# Tuning a nanobody against a Cytophagales repressor

The target was a transcriptional repressor from Cytophagales bacteria, possibly a single domain of it. The binding site spanned a helix near its N terminus, a neighboring helix and several loops.

Target sequence: MNTDKLVGDLLHAHGLRKTQIRVEIIQQFMESDFGLRASEIINSLKANHDRVTVYRALNSFEENGIIHKASEDANGVKYALCGNECSSDHHEDTHAHFVCDECQNTFCLDDVKIPQPKVSDELTVNQVTFTINGICKECKA

Starting nanobody (VHH): QVQLQESGGGLVQPGGSLRLSCAASGTGSGILIYGWYRQAPGKERELVASILNSGKINYAESVEGRFTISRDNVKNTLYLQMNSLKPEDTAMYYCRDFVRKSWGQGTQVTVSS

Predicted complex (target, then binder):
Amino acid sequence: MNTDKLVGDLLHAHGLRKTQIRVEIIQQFMESDFGLRASEIINSLKANHDRVTVYRALNSFEENGIIHKASEDANGVKYALCGNECSSDHHEDTHAHFVCDECQNTFCLDDVKIPQPKVSDELTVNQVTFTINGICKECKA
Amino acid sequence: QVQLQESGGGLVQPGGSLRLSCAASGTGSGILIYGWYRQAPGKERELVASILNSGKINYAESVEGRFTISRDNVKNTLYLQMNSLKPEDTAMYYCRDFVRKSWGQGTQVTVSS
Repeated sequence: MNTDKLVGDLLHAHGLRKTQIRVEIIQQFMESDFGLRASEIINSLKANHDRVTVYRALNSFEENGIIHKASEDANGVKYALCGNECSSDHHEDTHAHFVCDECQNTFCLDDVKIPQPKVSDELTVNQVTFTINGICKECKA
Repeated sequence: QVQLQESGGGLVQPGGSLRLSCAASGTGSGILIYGWYRQAPGKERELVASILNSGKINYAESVEGRFTISRDNVKNTLYLQMNSLKPEDTAMYYCRDFVRKSWGQGTQVTVSS
């Protein structure tokens, strides 16, 4: 409950108006230990939420640097909160992500540095992604 | 994974002050959202202060004016300055990294006469 104001400030810092649906979605990201799909978010929201509204919110959060794509598979995109201001001078504010092949849980590996490729100044780099697939601690046991 | 370690708790008389520290290790580039939580015996954990990467700060009403959250990006350390402490501030205090999903182990603060 106290995170409502925190989330409101996060939204405003990223140029977004506070709405109940936006607050609820970001709170799920703050409470989850793992990356989330749109379907998981929709299933966890209060009844009567329009799926199109959720997809629009996720797109808006990504465009404004609140969330990023953590992984993508046949079941869709998983998102996670951004660790950096995505509106800074650089577009490479991502980190490595781990995907468990058994449970499909996806989480950030902030201590794993992403290689910075040397590319020509003639090229514009929009995104660098680095995904590690394996077996998580819970599934390994 | 980022590891968080709280320190600075202890026993203090009402009206006293303590400064809690939360050292973060294993952190990479910028951390956007940190908070201090506390949990009193038999109660749920509550957020008492938070700070965004932008510098925007929020306090719970019960501590506003008495607690000050800050951070030192060079030391990767989050602070909670607690002044005018009251018996109802007695709790285990935890720091939280909302992005990397980390909690510290906690540091006990006890305010009694």

Every structure and binding outcome here was a computed prediction, with nothing measured. A script made each mutant from the incumbent, the best design so far. Residues are numbered sequentially along each chain, not by an antibody scheme.

## 1. I31Y, N53D and I57T

The binder's Ile31, in CDR1, grazed target Gly83, while its CDR2 residues Asn53 and Ile57 had no steady contacts. With I31Y, N53D and I57T, predicted affinity was higher, and the mutant became the incumbent. Tyr31 rested against target Asn84. It was the only new residue in contact, though its contribution was not isolated.

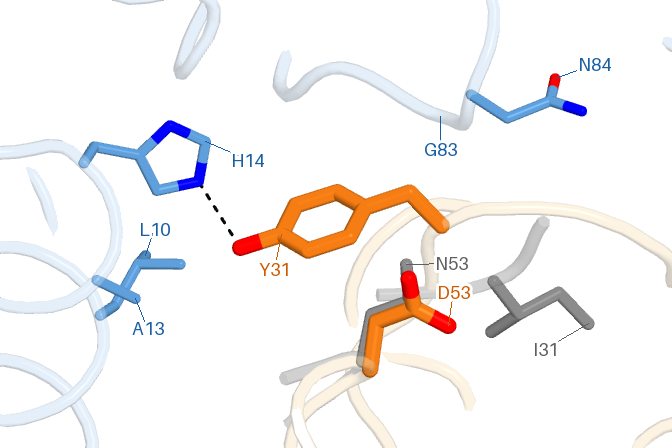
I31Y and N53D near target His14, Gly83 and Asn84, with the old binder laid onto the new pose, old side chains gray, new ones orange and target residues blue. Only one of the repeated predictions is pictured each time, with dashes for its possible hydrogen bonds; some don't hold up in repeat predictions, and the text doesn't count them.

## 2. Y31N, N58D and F98D

Y31N, N58D and F98D replaced residues that touched target Asn84, Lys5 and Asp9, and Leu6 and Met30, respectively. The mutant ranked lower. Asn31 and Asp98 made only glancing contacts, and Asp58 lacked asparagine's hydrogen bond to target Asp9. Acids probably suited neither that aspartate nor the hydrophobic patch nearby.

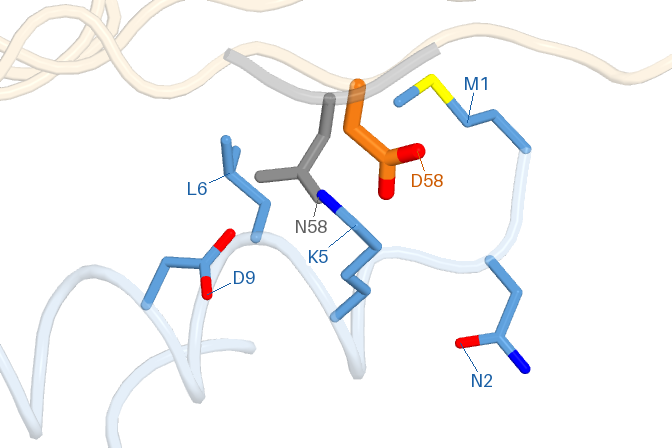
N58D beside target Met1, Lys5, Leu6 and Asp9.

## 3. G30N, I33Y and K101M

Before these changes, binder Gly30 had no steady partner, Ile33 covered target Leu6, Leu10 and Met30, and CDR3's Lys101 hydrogen-bonded to the target backbone at Phe29 and Ser32. The calculation disfavored the mutant. The pose shifted, with Tyr33 bonding to target His14. Methionine's side chain could not replace lysine's hydrogen bonds, a plausible part of the cost.

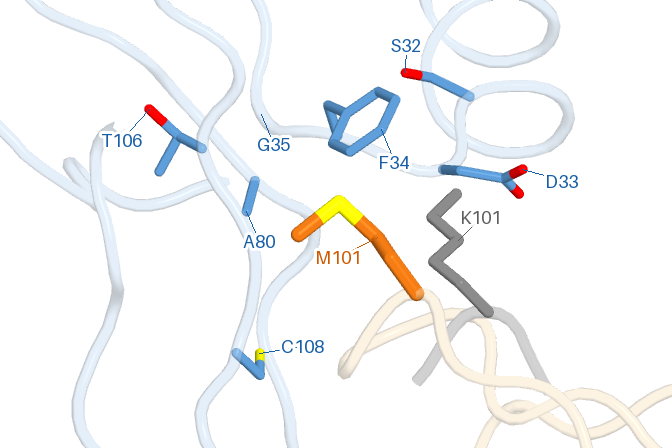
K101M near target Ser32, Asp33 and Phe34.

## 4. N58Y

N58Y replaced a CDR2 asparagine that leaned on target Lys5 and hydrogen-bonded to Asp9. It came out ahead in the prediction and was kept. Tyr58 preserved the bond while spreading across target Met1, Lys5, Leu6 and Asp9. The ring likely buried more surface, with its hydroxyl taking over the polar role.

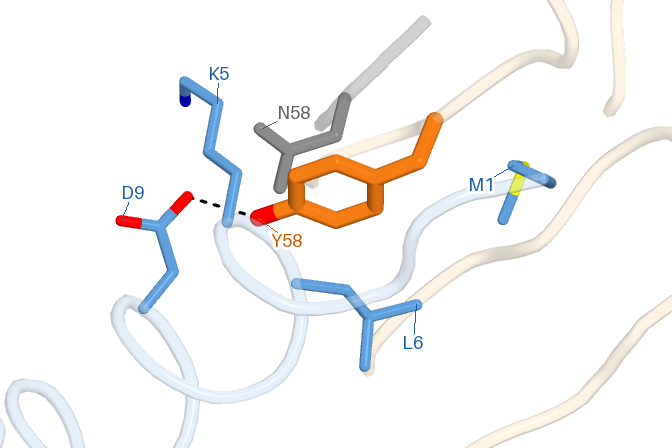
N58Y beside target Met1, Lys5, Leu6 and Asp9.

## 5. K56E

K56E reversed the charge of a CDR2 lysine that formed a salt bridge with target Asp9. Predicted affinity was far lower. Glu56 scarcely reached the aspartate, and the likely explanation was that attraction had become repulsion.

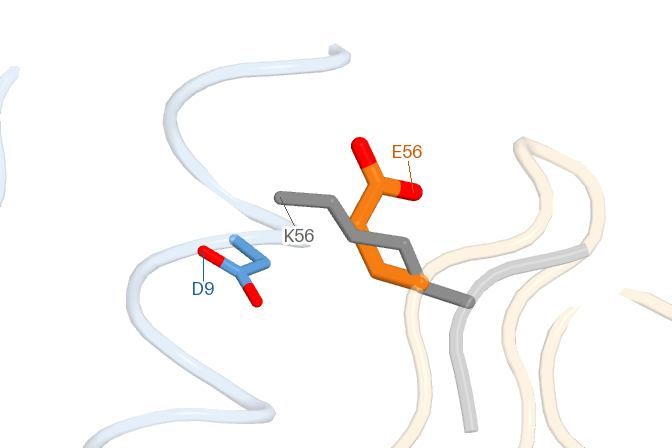
K56E and target Asp9.

## 6. L32K, Y59T and R100T

In the incumbent, Leu32 lay against target Leu10 and Leu81, Tyr59 brushed target Met1, and CDR3's Arg100 paired with target Asp110. Together, L32K, Y59T and R100T ranked lower. Lys32 bonded to the backbone of target Gly65, but Thr100 made no salt bridge and the binder's Tyr58 lost its bond to target Asp9. Those losses may have outweighed the gain.

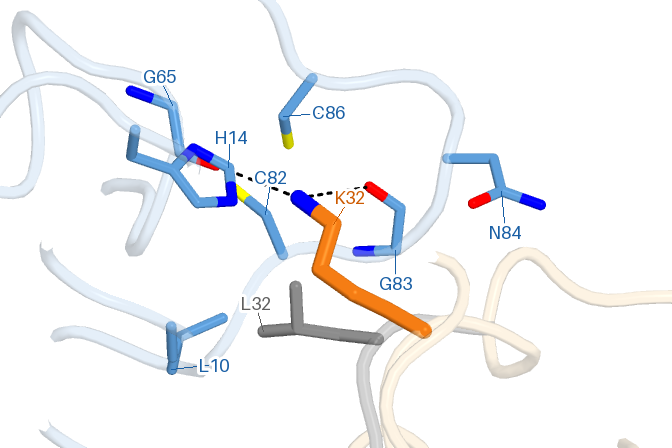
L32K near target Leu10, Gly65 and Gly83.

## 7. Y58T

Y58T shortened the side chain that spanned target Met1, Lys5, Leu6 and Asp9. This mutant came out behind in the prediction. Thr58 only skimmed target Lys5 and Leu6, suggesting that a hydroxyl was of little use without the length to reach the aspartate.

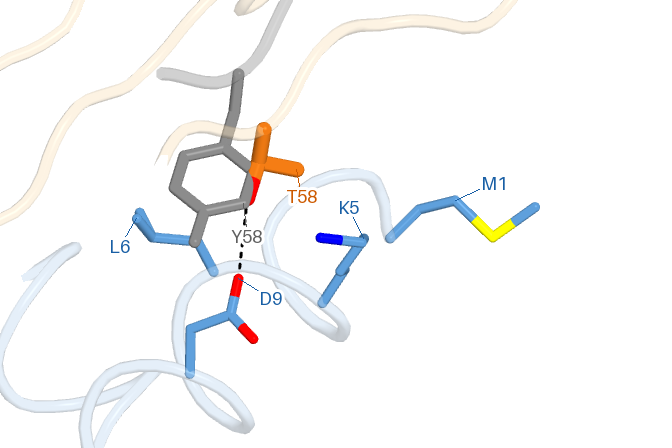
Y58T beside target Met1, Lys5, Leu6 and Asp9.

## 8. L32N, S54D and G55T

L32N removed the CDR1 leucine touching target Leu10 and Leu81, while S54D and G55T altered CDR2 positions without steady contacts. The calculation favored the mutant, making it the incumbent.

None of the new residues held a steady contact. However, the binder's Tyr31 left target Asn84 for Leu10 and His14, and gained a hydrogen bond to the backbone of target Ile66. Removing the leucine may have made room for it, but no mutant tested that change alone.

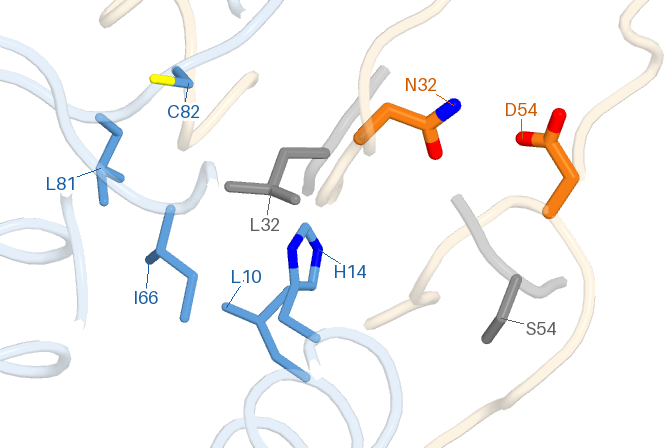
L32N and S54D, with target Leu10, His14, Ile66 and Leu81.

## 9. Y31W, Y59V and R100D

The binder's Tyr31 now sat among target Leu10, His14, Ile66 and Cys82, bonding to the backbone of the last two. Its Tyr59 grazed target Met1, and its Arg100 engaged target Asn84 and Asp110. With Y31W, Y59V and R100D, the design ranked far lower. Trp31 lost the backbone bonds and Asp100 put a negative charge beside target Asp110, both plausible penalties. Val59 remained peripheral.

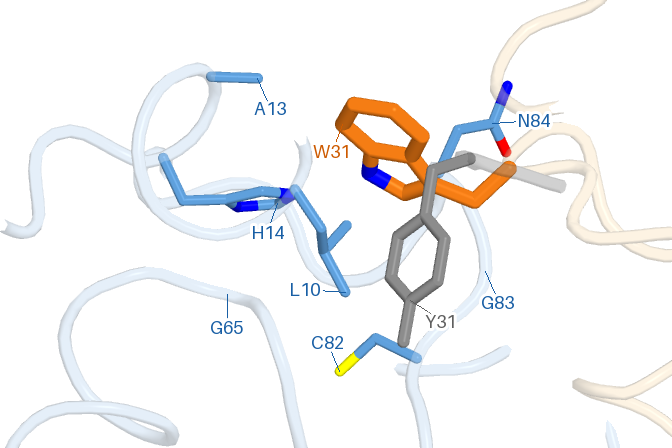
Y31W near target Ala13, His14 and Gly83.

## 10. Y31F, I33F and R100H

Y31F, I33F and R100H replaced the backbone-bonding tyrosine, the isoleucine on target Leu6 and Met30, and the arginine on target Asp110. The calculation strongly disfavored them. Phe33 kept isoleucine's partners, but Phe31 retained only target Cys82, and His100 hardly touched the aspartate. The missing hydroxyl and salt bridge probably both mattered.

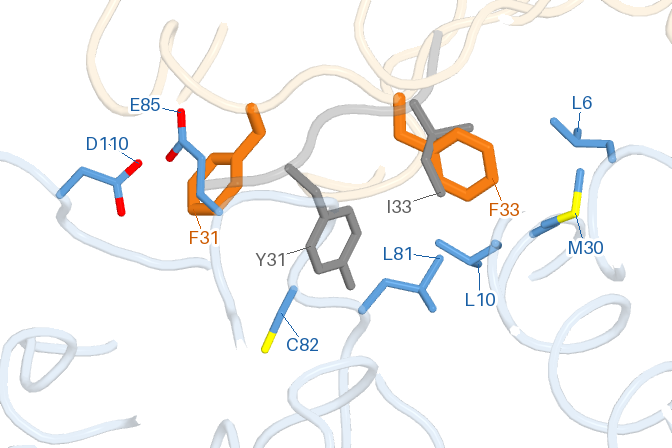
Y31F and I33F near target Leu6, Met30 and Cys82, with the old binder laid onto the new pose.

## 11. T27L, G28T and Y58K

T27L and G28T changed CDR1 residues that brushed target Asn84, and Y58K replaced the tyrosine bonded to target Asp9. Predicted affinity was much lower. Leu27 and Thr28 offered little contact. Lys58 formed a salt bridge with target Asp9 but left Met1 and Leu6, and the binder's Tyr31 lost both backbone bonds. A new charge pair apparently could not compensate.

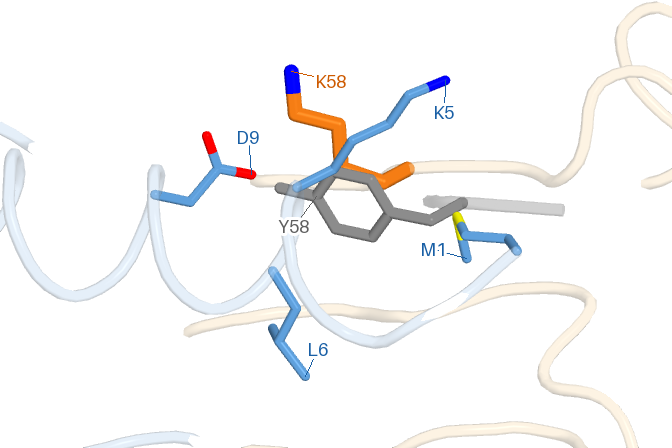
Y58K beside target Met1, Lys5, Leu6 and Asp9.

## 12. Y58W, R96Y and R100K

The binder's Tyr58, Arg96 and Arg100 each engaged a target aspartate: Asp9, Asp33 and Asp110, respectively. Y58W, R96Y and R100K left the mutant far behind in the prediction. It adopted a different pose, with Trp58 on target Ala13, Tyr96 on target Leu6 and Lys100 lacking a steady partner. Disturbing three anchors at once may have undone the original arrangement.

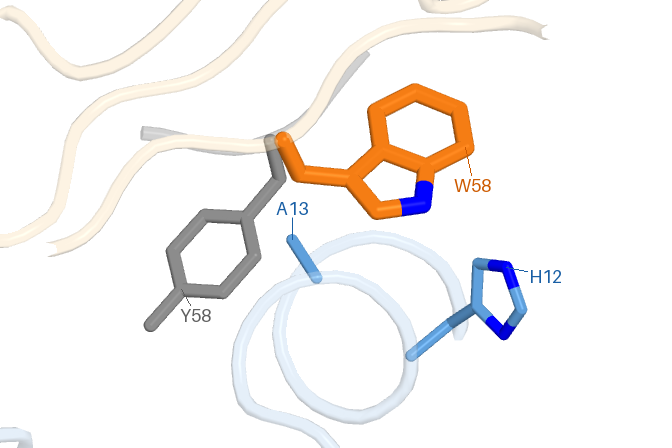
Y58W near target His12 and Ala13, with the old binder laid onto the new pose.

## 13. S29H, Y31M and Y58I

S29H altered a serine skimming target Gly83 and Asn84, while Y31M and Y58I replaced the two hydrogen-bonding tyrosines. The mutant ranked below the incumbent. His29 stayed marginal, Met31 touched target Leu10 and Leu81, and Ile58 touched target Met1, Thr3 and Leu6. Hydrophobic contact seemed an incomplete substitute for the tyrosines' bonds.

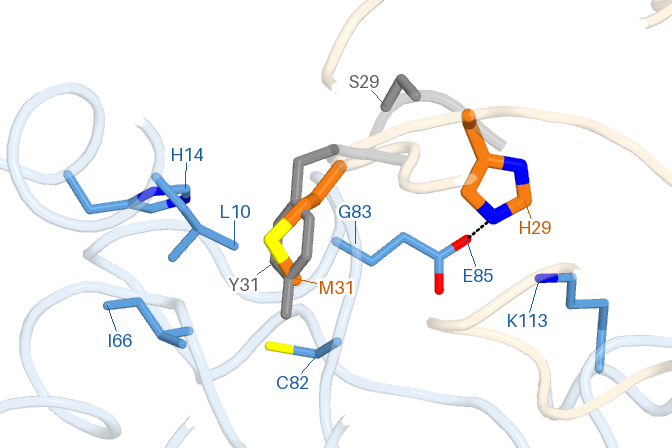
Y31M and S29H near target Leu10, His14, Ile66 and Gly83.

## 14. Y58F

Y58F removed just the hydroxyl from the tyrosine bonded to target Asp9. The result was a far lower predicted affinity. Phe58 touched only target Met1 and Asn2, and the binder's Lys56 lost its salt bridge. The hydroxyl probably helped hold both the ring and the neighboring part of CDR2 against the helix.

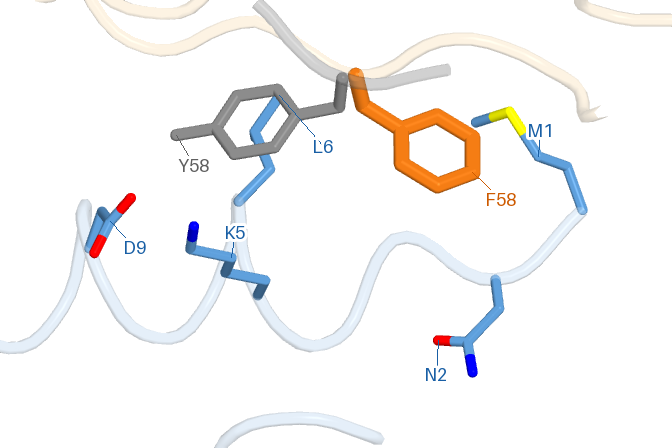
Y58F beside target Met1, Asn2 and Asp9.

## 15. I33W, Y58M and R96K

I33W enlarged the residue on target Leu6 and Met30, Y58M replaced the tyrosine on the first helix, and R96K altered the partner of target Asp33. This combination ranked much lower. Trp33 added contacts with target Val7, Leu10 and Ile26, and Lys96 kept the salt bridge, but Met58 reached only target Asn2. Losing the tyrosine may have dominated.

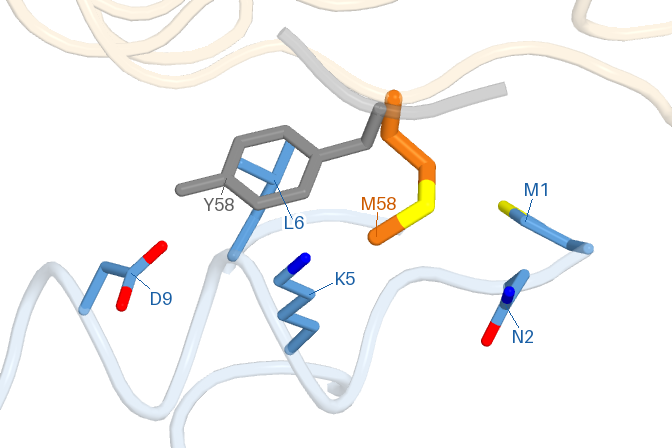
Y58M near target Asn2, Lys5, Leu6 and Asp9.

## 16. G30Y, L52F and Y58H

The incumbent's Gly30 made backbone hydrogen bonds with target Gly83 and Asn84, its Leu52 lay on target Asp9 and Leu10, and its Tyr58 bonded to that aspartate. G30Y, L52F and Y58H were disfavored by the calculation. Phe52 added target Ala13, and His58 kept the hydrogen bond but missed target Met1. Tyr30 lost the bond to target Gly83, and the binder's Tyr31 shed several contacts, so a disturbed CDR1 may have contributed.

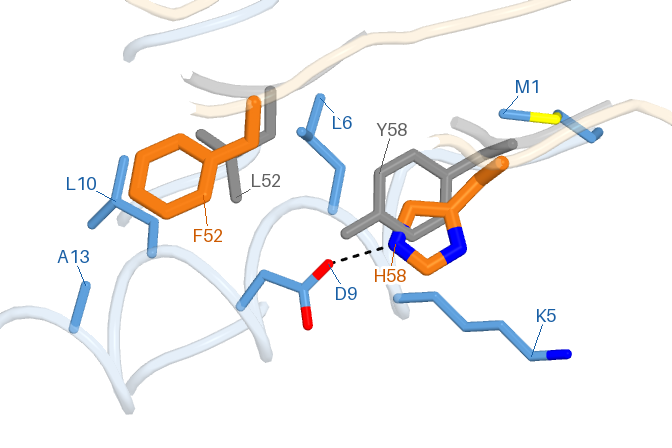
Y58H and L52F near target Lys5, Asp9, Leu10 and Ala13.

## The resulting design

Mutant 8 was the best overall. It carried I31Y, L32N, N53D, S54D, G55T, I57T and N58Y, with a confidently modeled interface and a predicted affinity far above that of the start.

Final sequence: QVQLQESGGGLVQPGGSLRLSCAASGTGSGYNIYGWYRQAPGKERELVASILDDTKTYYAESVEGRFTISRDNVKNTLYLQMNSLKPEDTAMYYCRDFVRKSWGQGTQVTVSS

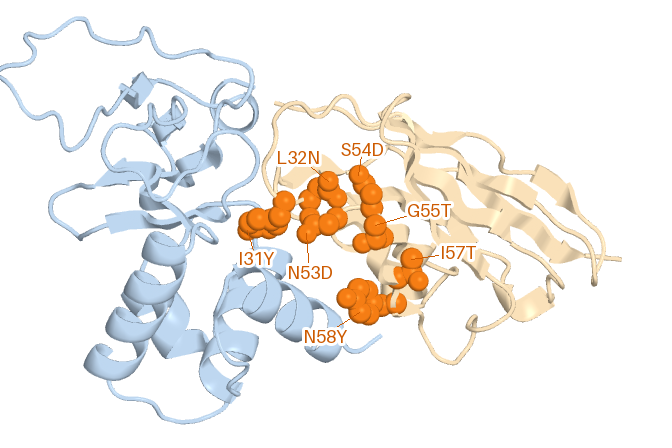
The final complex, with the target pale blue, the binder pale orange and side chains that differ from the start as orange spheres.

## What this target wants from a binder

The clearest preferences centered on target Asp9. Single changes showed that the predictions favored lysine over glutamate at binder position 56, and tyrosine over asparagine, threonine or phenylalanine at 58. Tyrosine appeared to work by combining broad packing with a hydrogen bond.

Other preferences were inferred from combined changes. The favored binder used Tyr31 to pack on target Leu10 and His14 while bonding to nearby backbone. Its hydrophobic Ile33, Leu52 and Phe98 covered target Leu6, Leu10 and Met30. In CDR3, positively charged Arg96 and Arg100 paired with target Asp33 and Asp110, while the binder's Lys101 hydrogen-bonded to the target backbone.

The predictions argued against acids facing the target's aspartates, against removing either tyrosine's hydroxyl, and against adding bulk at the expense of established hydrogen bonds and salt bridges.